# Antibody Fv mutants modelled against the sulfur carrier protein ThiS

The target was the sulfur carrier protein ThiS from Aeropyrum.

Target sequence: MSVTGGQAIKVRLVPEGGERVIQAERPLKAGELLRMLGMNEEVAVVLRDGKPLLPEDLVSPGETVDVVRVLSGG

Starting Fv, with the heavy (H:) and light (L:) chains each numbered sequentially: VH: QVQLQQWGAGLLKPSETLSLTCAVYGGSISNYLLSWIRQPPGKGLEWIGEILDGVFTLYNPSLKSRVTMSVDTSKNQFSLKVSSVTAADTAVYFCARYDYRRPGEYVWGKGTTVTVSS VL: QSVLTQPPSASGTPGQRVSISCSGSSSNIGGSNVWWYQQLPGTAPKLLIFENNKRPSGVPDRFSGSKSGTSASLAISGLRSEDEADYYCAAFDISLSASVFGTGTKVTVL

Structure prediction before any mutation:
């Protein structure tokens, strides 16, 4: 079943795998997107086309982005 | 079609450092999950670690103190070092590349047999 | 203690269905995708199932995967002699921040 993209952001989770669909009628900040996934900027980063986004960067409905866990400390 | 070639010293003495290299042909290592896995003789698979270059490195917690992985993008290669080896590190070591954007694309090297003398 | 537990062996005759369980927890199978690997004798593992139940190109549809709660299962229908191999489940464990493999199941074709 395909997801119509105009009202949703698709998120691929890395490395755990899987895809989540976030309903959004407007662009969301990457930090907001992480919090909607139960994460935050200290433990995860949003990638667009392999490039990290800042927490303030916007992700628009219709986009697919990757959410990647980031190791903190040792 | 993507292929992985791996090499390194196959016979080590206790306390030496294991060093293995994996080269990727027909594809890139940037924006791919790059892994090392090992299999002791007659036993199951054990994940050693994985790296997404420029983003994160994760290591098996039981091995973390002795393991280092690295990426050399100029040579399209990635490497594993395991320090202070013992007989327990005797295994076949595999490298692997996983495309998290195309989940069915997961390629393994053929394996390198490493024996640590007793 | 293994994180993902599989039966050590399973067997069947040609044409039968064999199922392999993989038992985990909420920190791995419960929250992460499950992979299955086939390892023929003397070879590297090969990806058989990804995203719990999807097959890579070239994997026959007689291999199927499923996941429920904190457990996963691989089924082989129409068992063939070439299916005699070791099978491993795998998943990322969020608590450990590490991938984990199941204990492995040797499938024997009788």
């Amino acid at each position: 079943m395909s997801v119509t993209g105009g009202q949703a952001i698709k998120v691929r989770l890395v490395p755990e795998g899987g895809e989540r669909v976030i309903q959004a009628e407007r662009p969301l900040k990457a930090g907001e997107l992480l919090r909607m996934l139960g994460m935050n900027e200290e433990v995860a980063v949003v990638l667009r086309d392999g490039k990290p986004l800042l927490p303030e960067d916007l992700v628009s409905p219709g986009e697919t982005v990757d959410v990647v866990r980031v190791l903190s400390g040792g | 079609q993507v292929q992985l070639q791996q090499w390194g010293a196959g016979l080590l003495k206790p306390s030496e450092t294991l060093s293995l290299t994996c080269a990727v042909y027909g594809g890139s290592i940037s924006n791919y999950l790059l892994s090392w896995i090992r299999q002791p003789p007659g036993k199951g698979l054990e994940w050693i670690g994985e790296i997404l270059d420029g983003v994160f490195t994760l290591y098996n917690p039981s091995l973390k103190s002795r393991v280092t992985m690295s990426v050399d993008t100029s040579k399209n290669q990635f490497s594993l070092k395991v320090s202070s080896v013992t007989a327990a590190d005797t295994a076949v070591y595999f490298c692997a590349r996983y495309d998290y954007r195309r989940p069915g694309e997961y390629v393994w090297g053929k394996g390198t047999t490493v024996t640590v003398s007793s | 203690q293994s994180v993902l537990t599989q039966p050590p062996s399973a067997s069947g005759t040609p044409g039968q269905r064999v199922s392999i369980s993989c038992s985990g927890s909420s920190s791995n199978i419960g929250g992460s995708n499950v992979w299955w690997y086939q390892q023929l004798p003397g070879t590297a593992p090969k990806l058989l199932i990804f995203e719990n139940n999807k097959r890579p190109s070239g994997v026959p549809d007689r291999f199927s995967g499923s996941k429920s709660g904190t457990s996963a299962s691989l089924a082989i229908s129409g068992l063939r002699s070439e299916d005699e191999a070791d099978y491993y489940c795998a998943a990322f464990d969020i608590s450990l921040s590490a991938s984990v493999f199941g204990t492995g199941t040797k499938v024997t074709v009788l």

All structures and binding outcomes described here were computed, not measured.

## 1. H:L52V

The H:L52V mutation in CDR-H2 weakened predicted binding. Valine is shorter than leucine and branches closer to the backbone, but neither the start nor the mutant could be placed reliably on the target, so contacts could not explain the result. The starting sequence remained the working design.

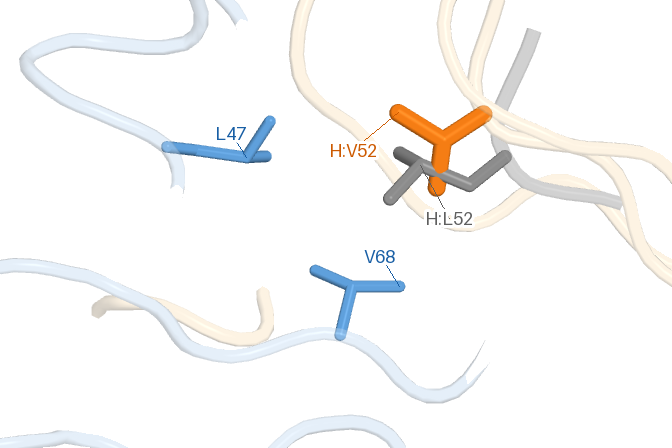
H:L52V with target Leu47 and Val68, showing the old side chain in gray, the new one in orange and target residues in blue. In every panel, a dashed line is a polar contact in that particular model; the text goes by what most predictions agree on, which may be fewer bonds.

## 2. L:N33A

Computed binding went up with L:N33A in CDR-L1, and this mutant became the working design. The Fv now had a well-defined placement, in which L:Ala33 formed a backbone-to-backbone hydrogen bond with target Glu16 and lay against target Gly17. The smaller side chain probably let the two main chains approach closely enough to pair.

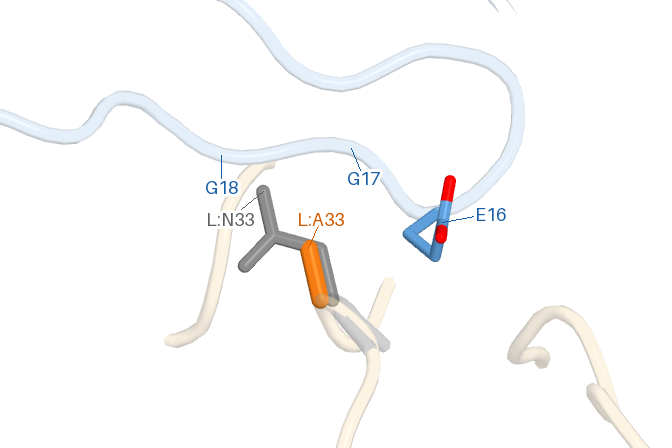
L:N33A with target Glu16, Gly17 and Gly18.

## 3. L:E51S

In CDR-L2, L:E51S was predicted to impair binding severely and was discarded. L:Glu51 had rested against target Gly18, whereas the serine mutant had no dependable binding geometry. Serine may have been too short to reach this glycine, where the target offers only main chain.

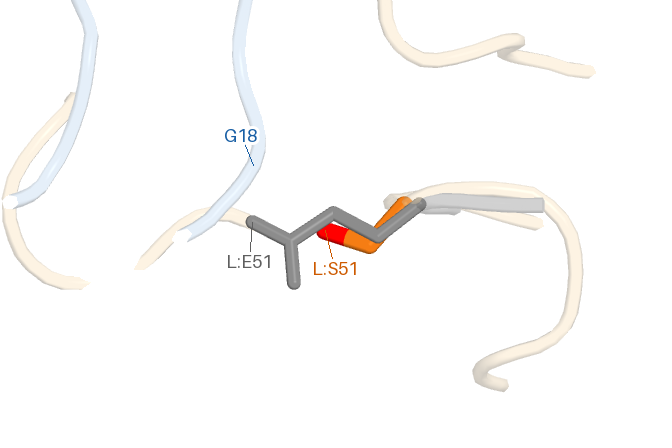
L:E51S with target Gly18.

## 4. H:T57I

Predicted binding was essentially unchanged by H:T57I in CDR-H2. H:Thr57 had only grazed Gly73 and Gly74 at the target's C terminus, and isoleucine made no lasting contact, although H:Leu52 gained one with target Val68. Extra hydrophobic surface seemed to have little use at this peripheral position, and the working design kept threonine.

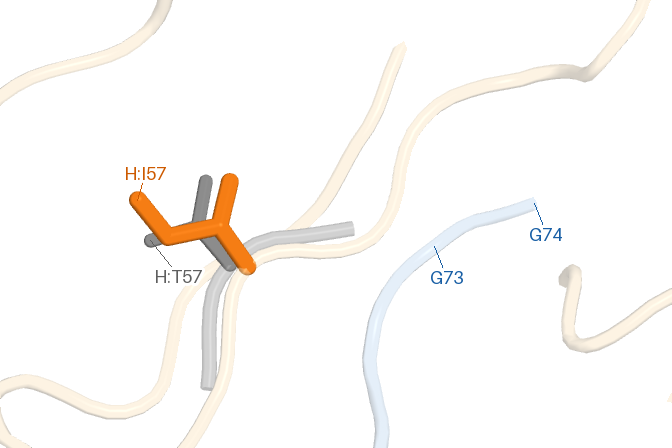
H:T57I with target Gly73 and Gly74.

## 5. H:V55F

With H:V55F in CDR-H2, computed binding went down sharply. H:Val55 had made marginal contact with target Val68, Arg69 and Leu71, and the phenylalanine mutant could no longer be positioned with confidence. The aromatic ring was plausibly too bulky for the available space. Valine stayed.

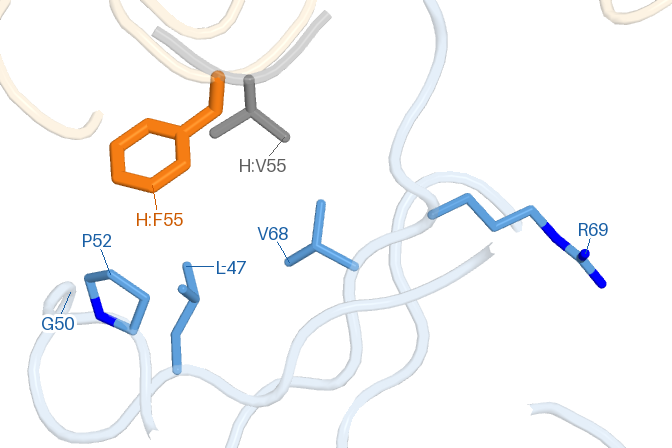
H:V55F laid onto the working design's pose, with target Leu47, Gly50, Pro52, Val68 and Arg69.

## 6. L:E51N

The CDR-L2 mutant L:E51N was predicted to bind about as well as the working design, and it was not adopted. Where glutamate had leaned on target Gly18, asparagine hydrogen-bonded to that residue's backbone. Taken with the serine result, this suggested that reaching Gly18 mattered more than carrying a negative charge.

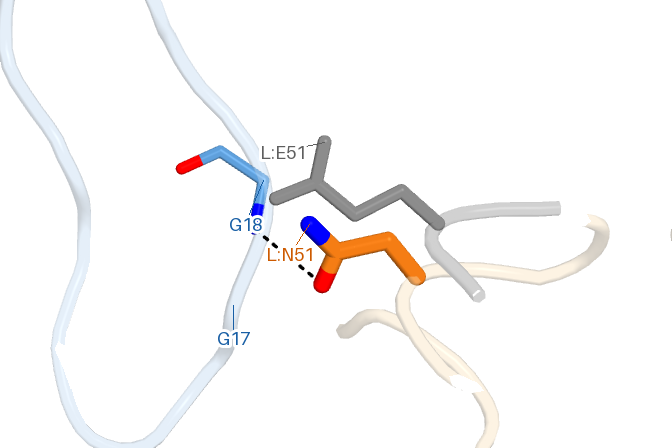
L:E51N with target Gly17 and Gly18.

## 7. H:L58I

Predicted binding was weaker after H:L58I in CDR-H2, so leucine was retained. H:Leu58 had sat against target Leu71, while the mutant yielded no reliable complex. Because the two side chains are equal in size and similarly hydrophobic, the loss probably reflected shape, with isoleucine's branch near the backbone fitting less well.

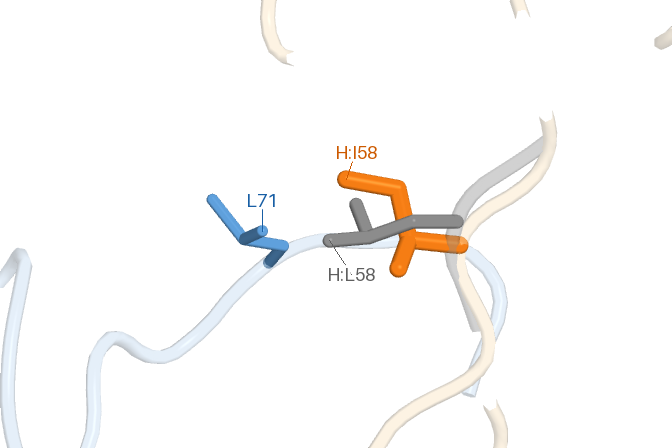
H:L58I laid onto the working design's pose, with target Leu71.

## 8. H:Y100K

The CDR-H3 mutation H:Y100K made predicted binding much weaker and was rejected. H:Tyr100 had covered target Val14 and Asp66, both in strands. Lysine could in principle pair with the aspartate, but the mutant's placement was too uncertain to show any such interaction. A flexible, charged chain was apparently a poor substitute for a broad ring on this surface.

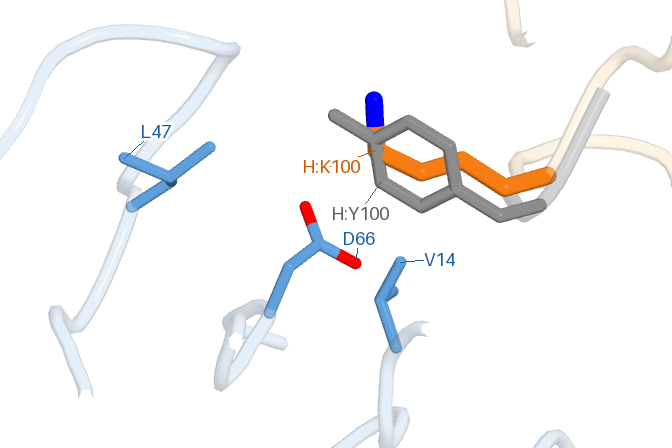
H:Y100K laid onto the working design's pose, with target Val14, Leu47 and Asp66.

## 9. H:V55I

H:V55I in CDR-H2 was predicted to improve binding and was carried forward. Isoleucine settled against target Val68, which valine had only brushed. Elsewhere, H:Asn31 gained contact with target Gly50, and H:Leu52 with target Val68. One added carbon appeared to close a small hydrophobic gap without the bulk of phenylalanine.

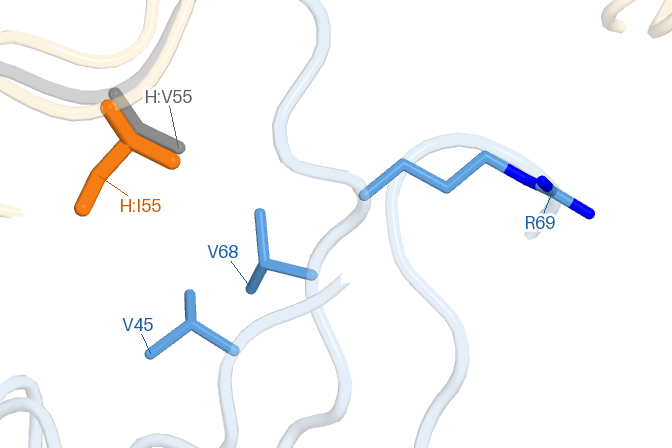
H:V55I with target Val45, Val68 and Arg69.

## 10. H:F56S

Computed binding rose greatly with H:F56S in CDR-H2, which joined the working design. Phenylalanine had lain against target Pro15, Val68 and Leu71; serine instead hydrogen-bonded to the backbone of target Arg69 and touched Val70.

The surrounding interface also shifted. H:Glu50 met target Pro15, H:Ile55 reached target Pro52 and L:Phe92 engaged target Arg69, while H:Asn31 lost its contact with target Gly50. The ring may have held neighbouring residues away from the target, although the benefit of removing it could not be separated from that of the new hydrogen bond.

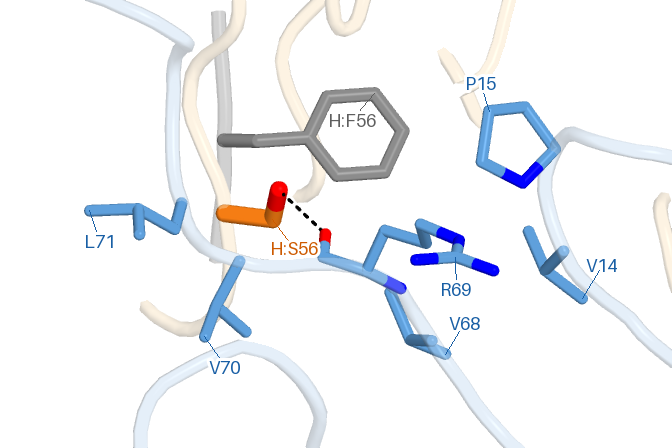
H:F56S with target Val14, Pro15, Val68, Arg69, Val70 and Leu71.

## 11. H:Y100T

A large drop in predicted binding followed H:Y100T in CDR-H3, and tyrosine was kept. Threonine preserved the contact with target Val14 but lost the one with Asp66. Together with the lysine mutant, this implied that the site favored a large, flat side chain able to span both target residues.

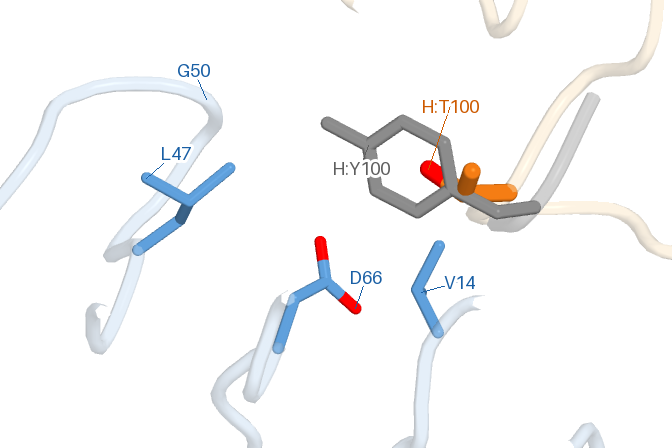
H:Y100T with target Val14, Leu47, Gly50 and Asp66.

## 12. H:I55L

The CDR-H2 mutant H:I55L had far weaker predicted binding and was set aside. In the working design, H:Ile55 nestled among target Leu47, Pro52 and Val68. Leucine kept Leu47 and Pro52 but lost Val68, and new contacts from H:Asn31 to target Gly50 and from H:Tyr100 to target Leu47 did not compensate. Across the variants at this position, a close fit to Val68 seemed to matter more than hydrophobicity alone.

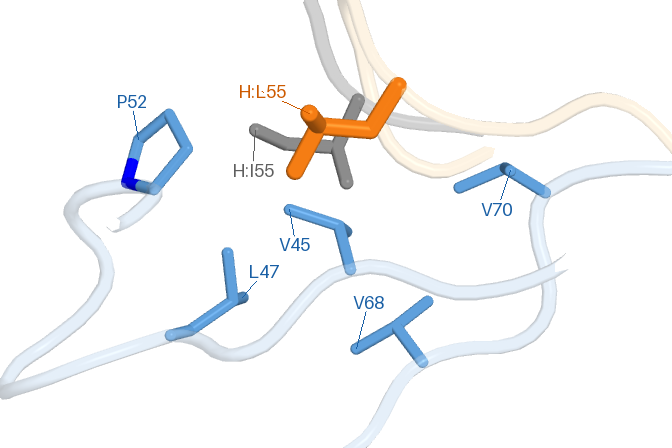
H:I55L with target Val45, Leu47, Pro52, Val68 and Val70.

## 13. L:A33G

Computed binding held roughly steady with L:A33G in CDR-L1, and alanine remained in the working design. Glycine maintained the main-chain hydrogen bond to target Glu16 but gave up the contact with Gly17. Alanine's earlier advantage over asparagine therefore probably came more from its small size than from packing by its methyl group.

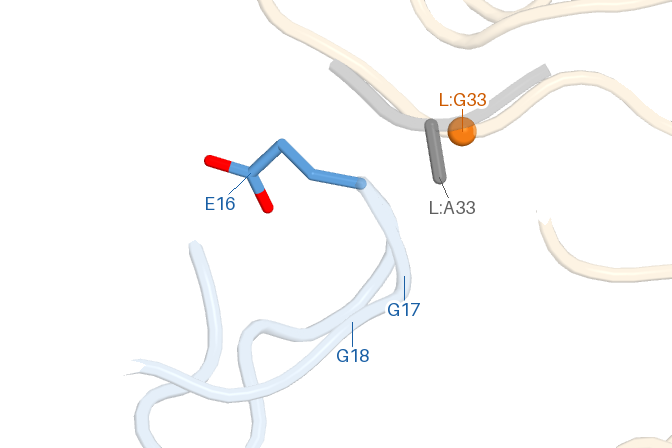
L:A33G with target Glu16, Gly17 and Gly18.

## 14. L:E51K

The charge reversal L:E51K in CDR-L2 was predicted to impair binding greatly and was not kept. By this stage, L:Glu51 both touched target Gly18 and hydrogen-bonded to its backbone. Lysine exchanged these interactions for a salt bridge with target Glu19, and H:Leu58 picked up a contact with target Pro15. The new ion pair apparently could not make up for leaving Gly18, in keeping with the tolerance for asparagine, which had stayed on that residue.

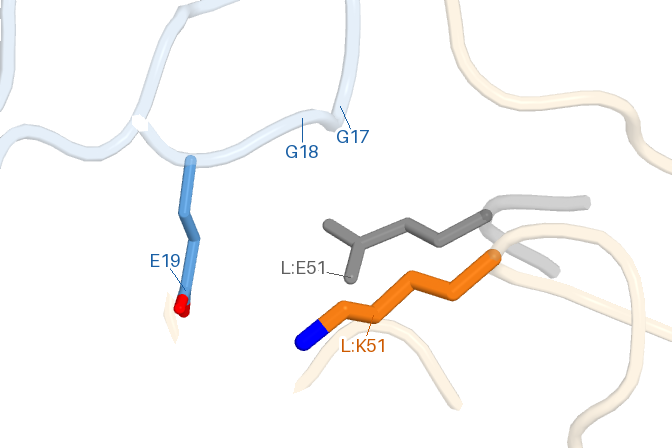
L:E51K with target Gly17, Gly18 and Glu19.

## 15. L:F92R

Computed binding went down with L:F92R in CDR-L3, leaving the working design unchanged. L:Phe92 had rested against target Pro15, Glu16 and Arg69. Arginine retained Pro15 and Glu16, with no salt bridge seen to the latter, and lost Arg69. Repulsion between the two arginines, or loss of the ring's nonpolar face, may have been responsible.

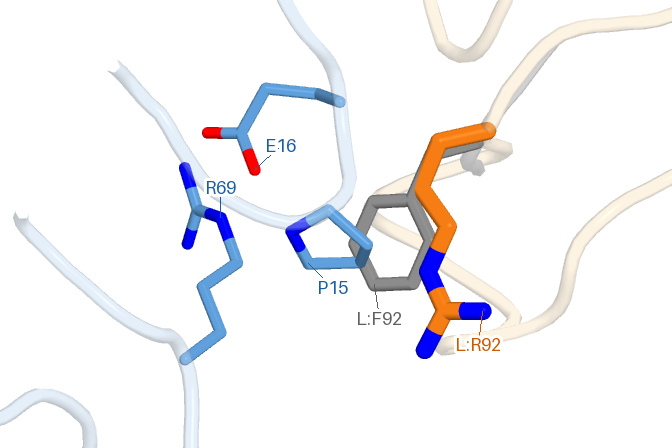
L:F92R with target Pro15, Glu16 and Arg69.

## Final design and target preferences

The best design combined L:N33A, H:V55I and H:F56S. Its predicted binding was far stronger than that of the start, and its interface was modelled with confidence.

Final Fv: VH: QVQLQQWGAGLLKPSETLSLTCAVYGGSISNYLLSWIRQPPGKGLEWIGEILDGISTLYNPSLKSRVTMSVDTSKNQFSLKVSSVTAADTAVYFCARYDYRRPGEYVWGKGTTVTVSS VL: QSVLTQPPSASGTPGQRVSISCSGSSSNIGGSAVWWYQQLPGTAPKLLIFENNKRPSGVPDRFSGSKSGTSASLAISGLRSEDEADYYCAAFDISLSASVFGTGTKVTVL

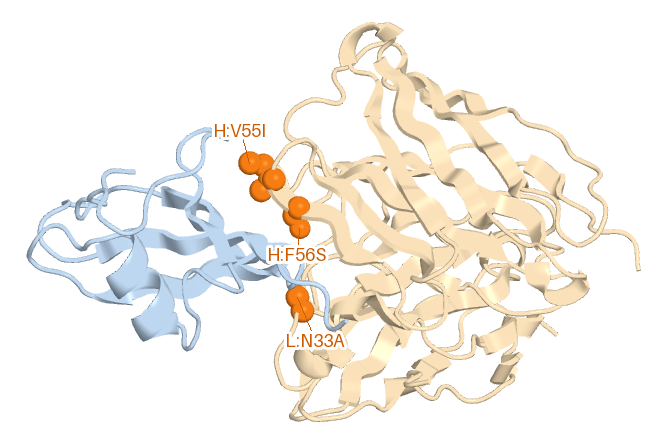
The final complex, with the target in pale blue, the binder in pale orange and the side chains that differ from the start as orange spheres.

In the heavy chain, the predictions favored closely fitted side chains in CDR-H2. H:Ile55 suited the hydrophobic patch of target Leu47, Pro52 and Val68, and the small, polar H:Ser56 bonded to the backbone of target Arg69. H:Leu52 and H:Leu58, which finally lay against target Val68 and Ser72 respectively, were each preferred to the β-branched alternative tried. In CDR-H3, the aromatic H:Tyr100 was favored for spanning target Val14 and Asp66.

In the light chain, the predictions favored a close approach to the target segment from Pro15 to Gly18. This meant alanine or glycine at L:33, a polar residue able to reach target Gly18 at L:51 (glutamate or asparagine), and phenylalanine at L:92.

The changes to avoid, on these predictions, were phenylalanine at H:55 or H:56, leucine at H:55, shortening to serine at L:51 or threonine at H:100, and the positively charged residues tried at H:100, L:51 and L:92. Overall, the modelled site favored matching shape and hydrogen bonds to its backbone over added bulk or positive charge.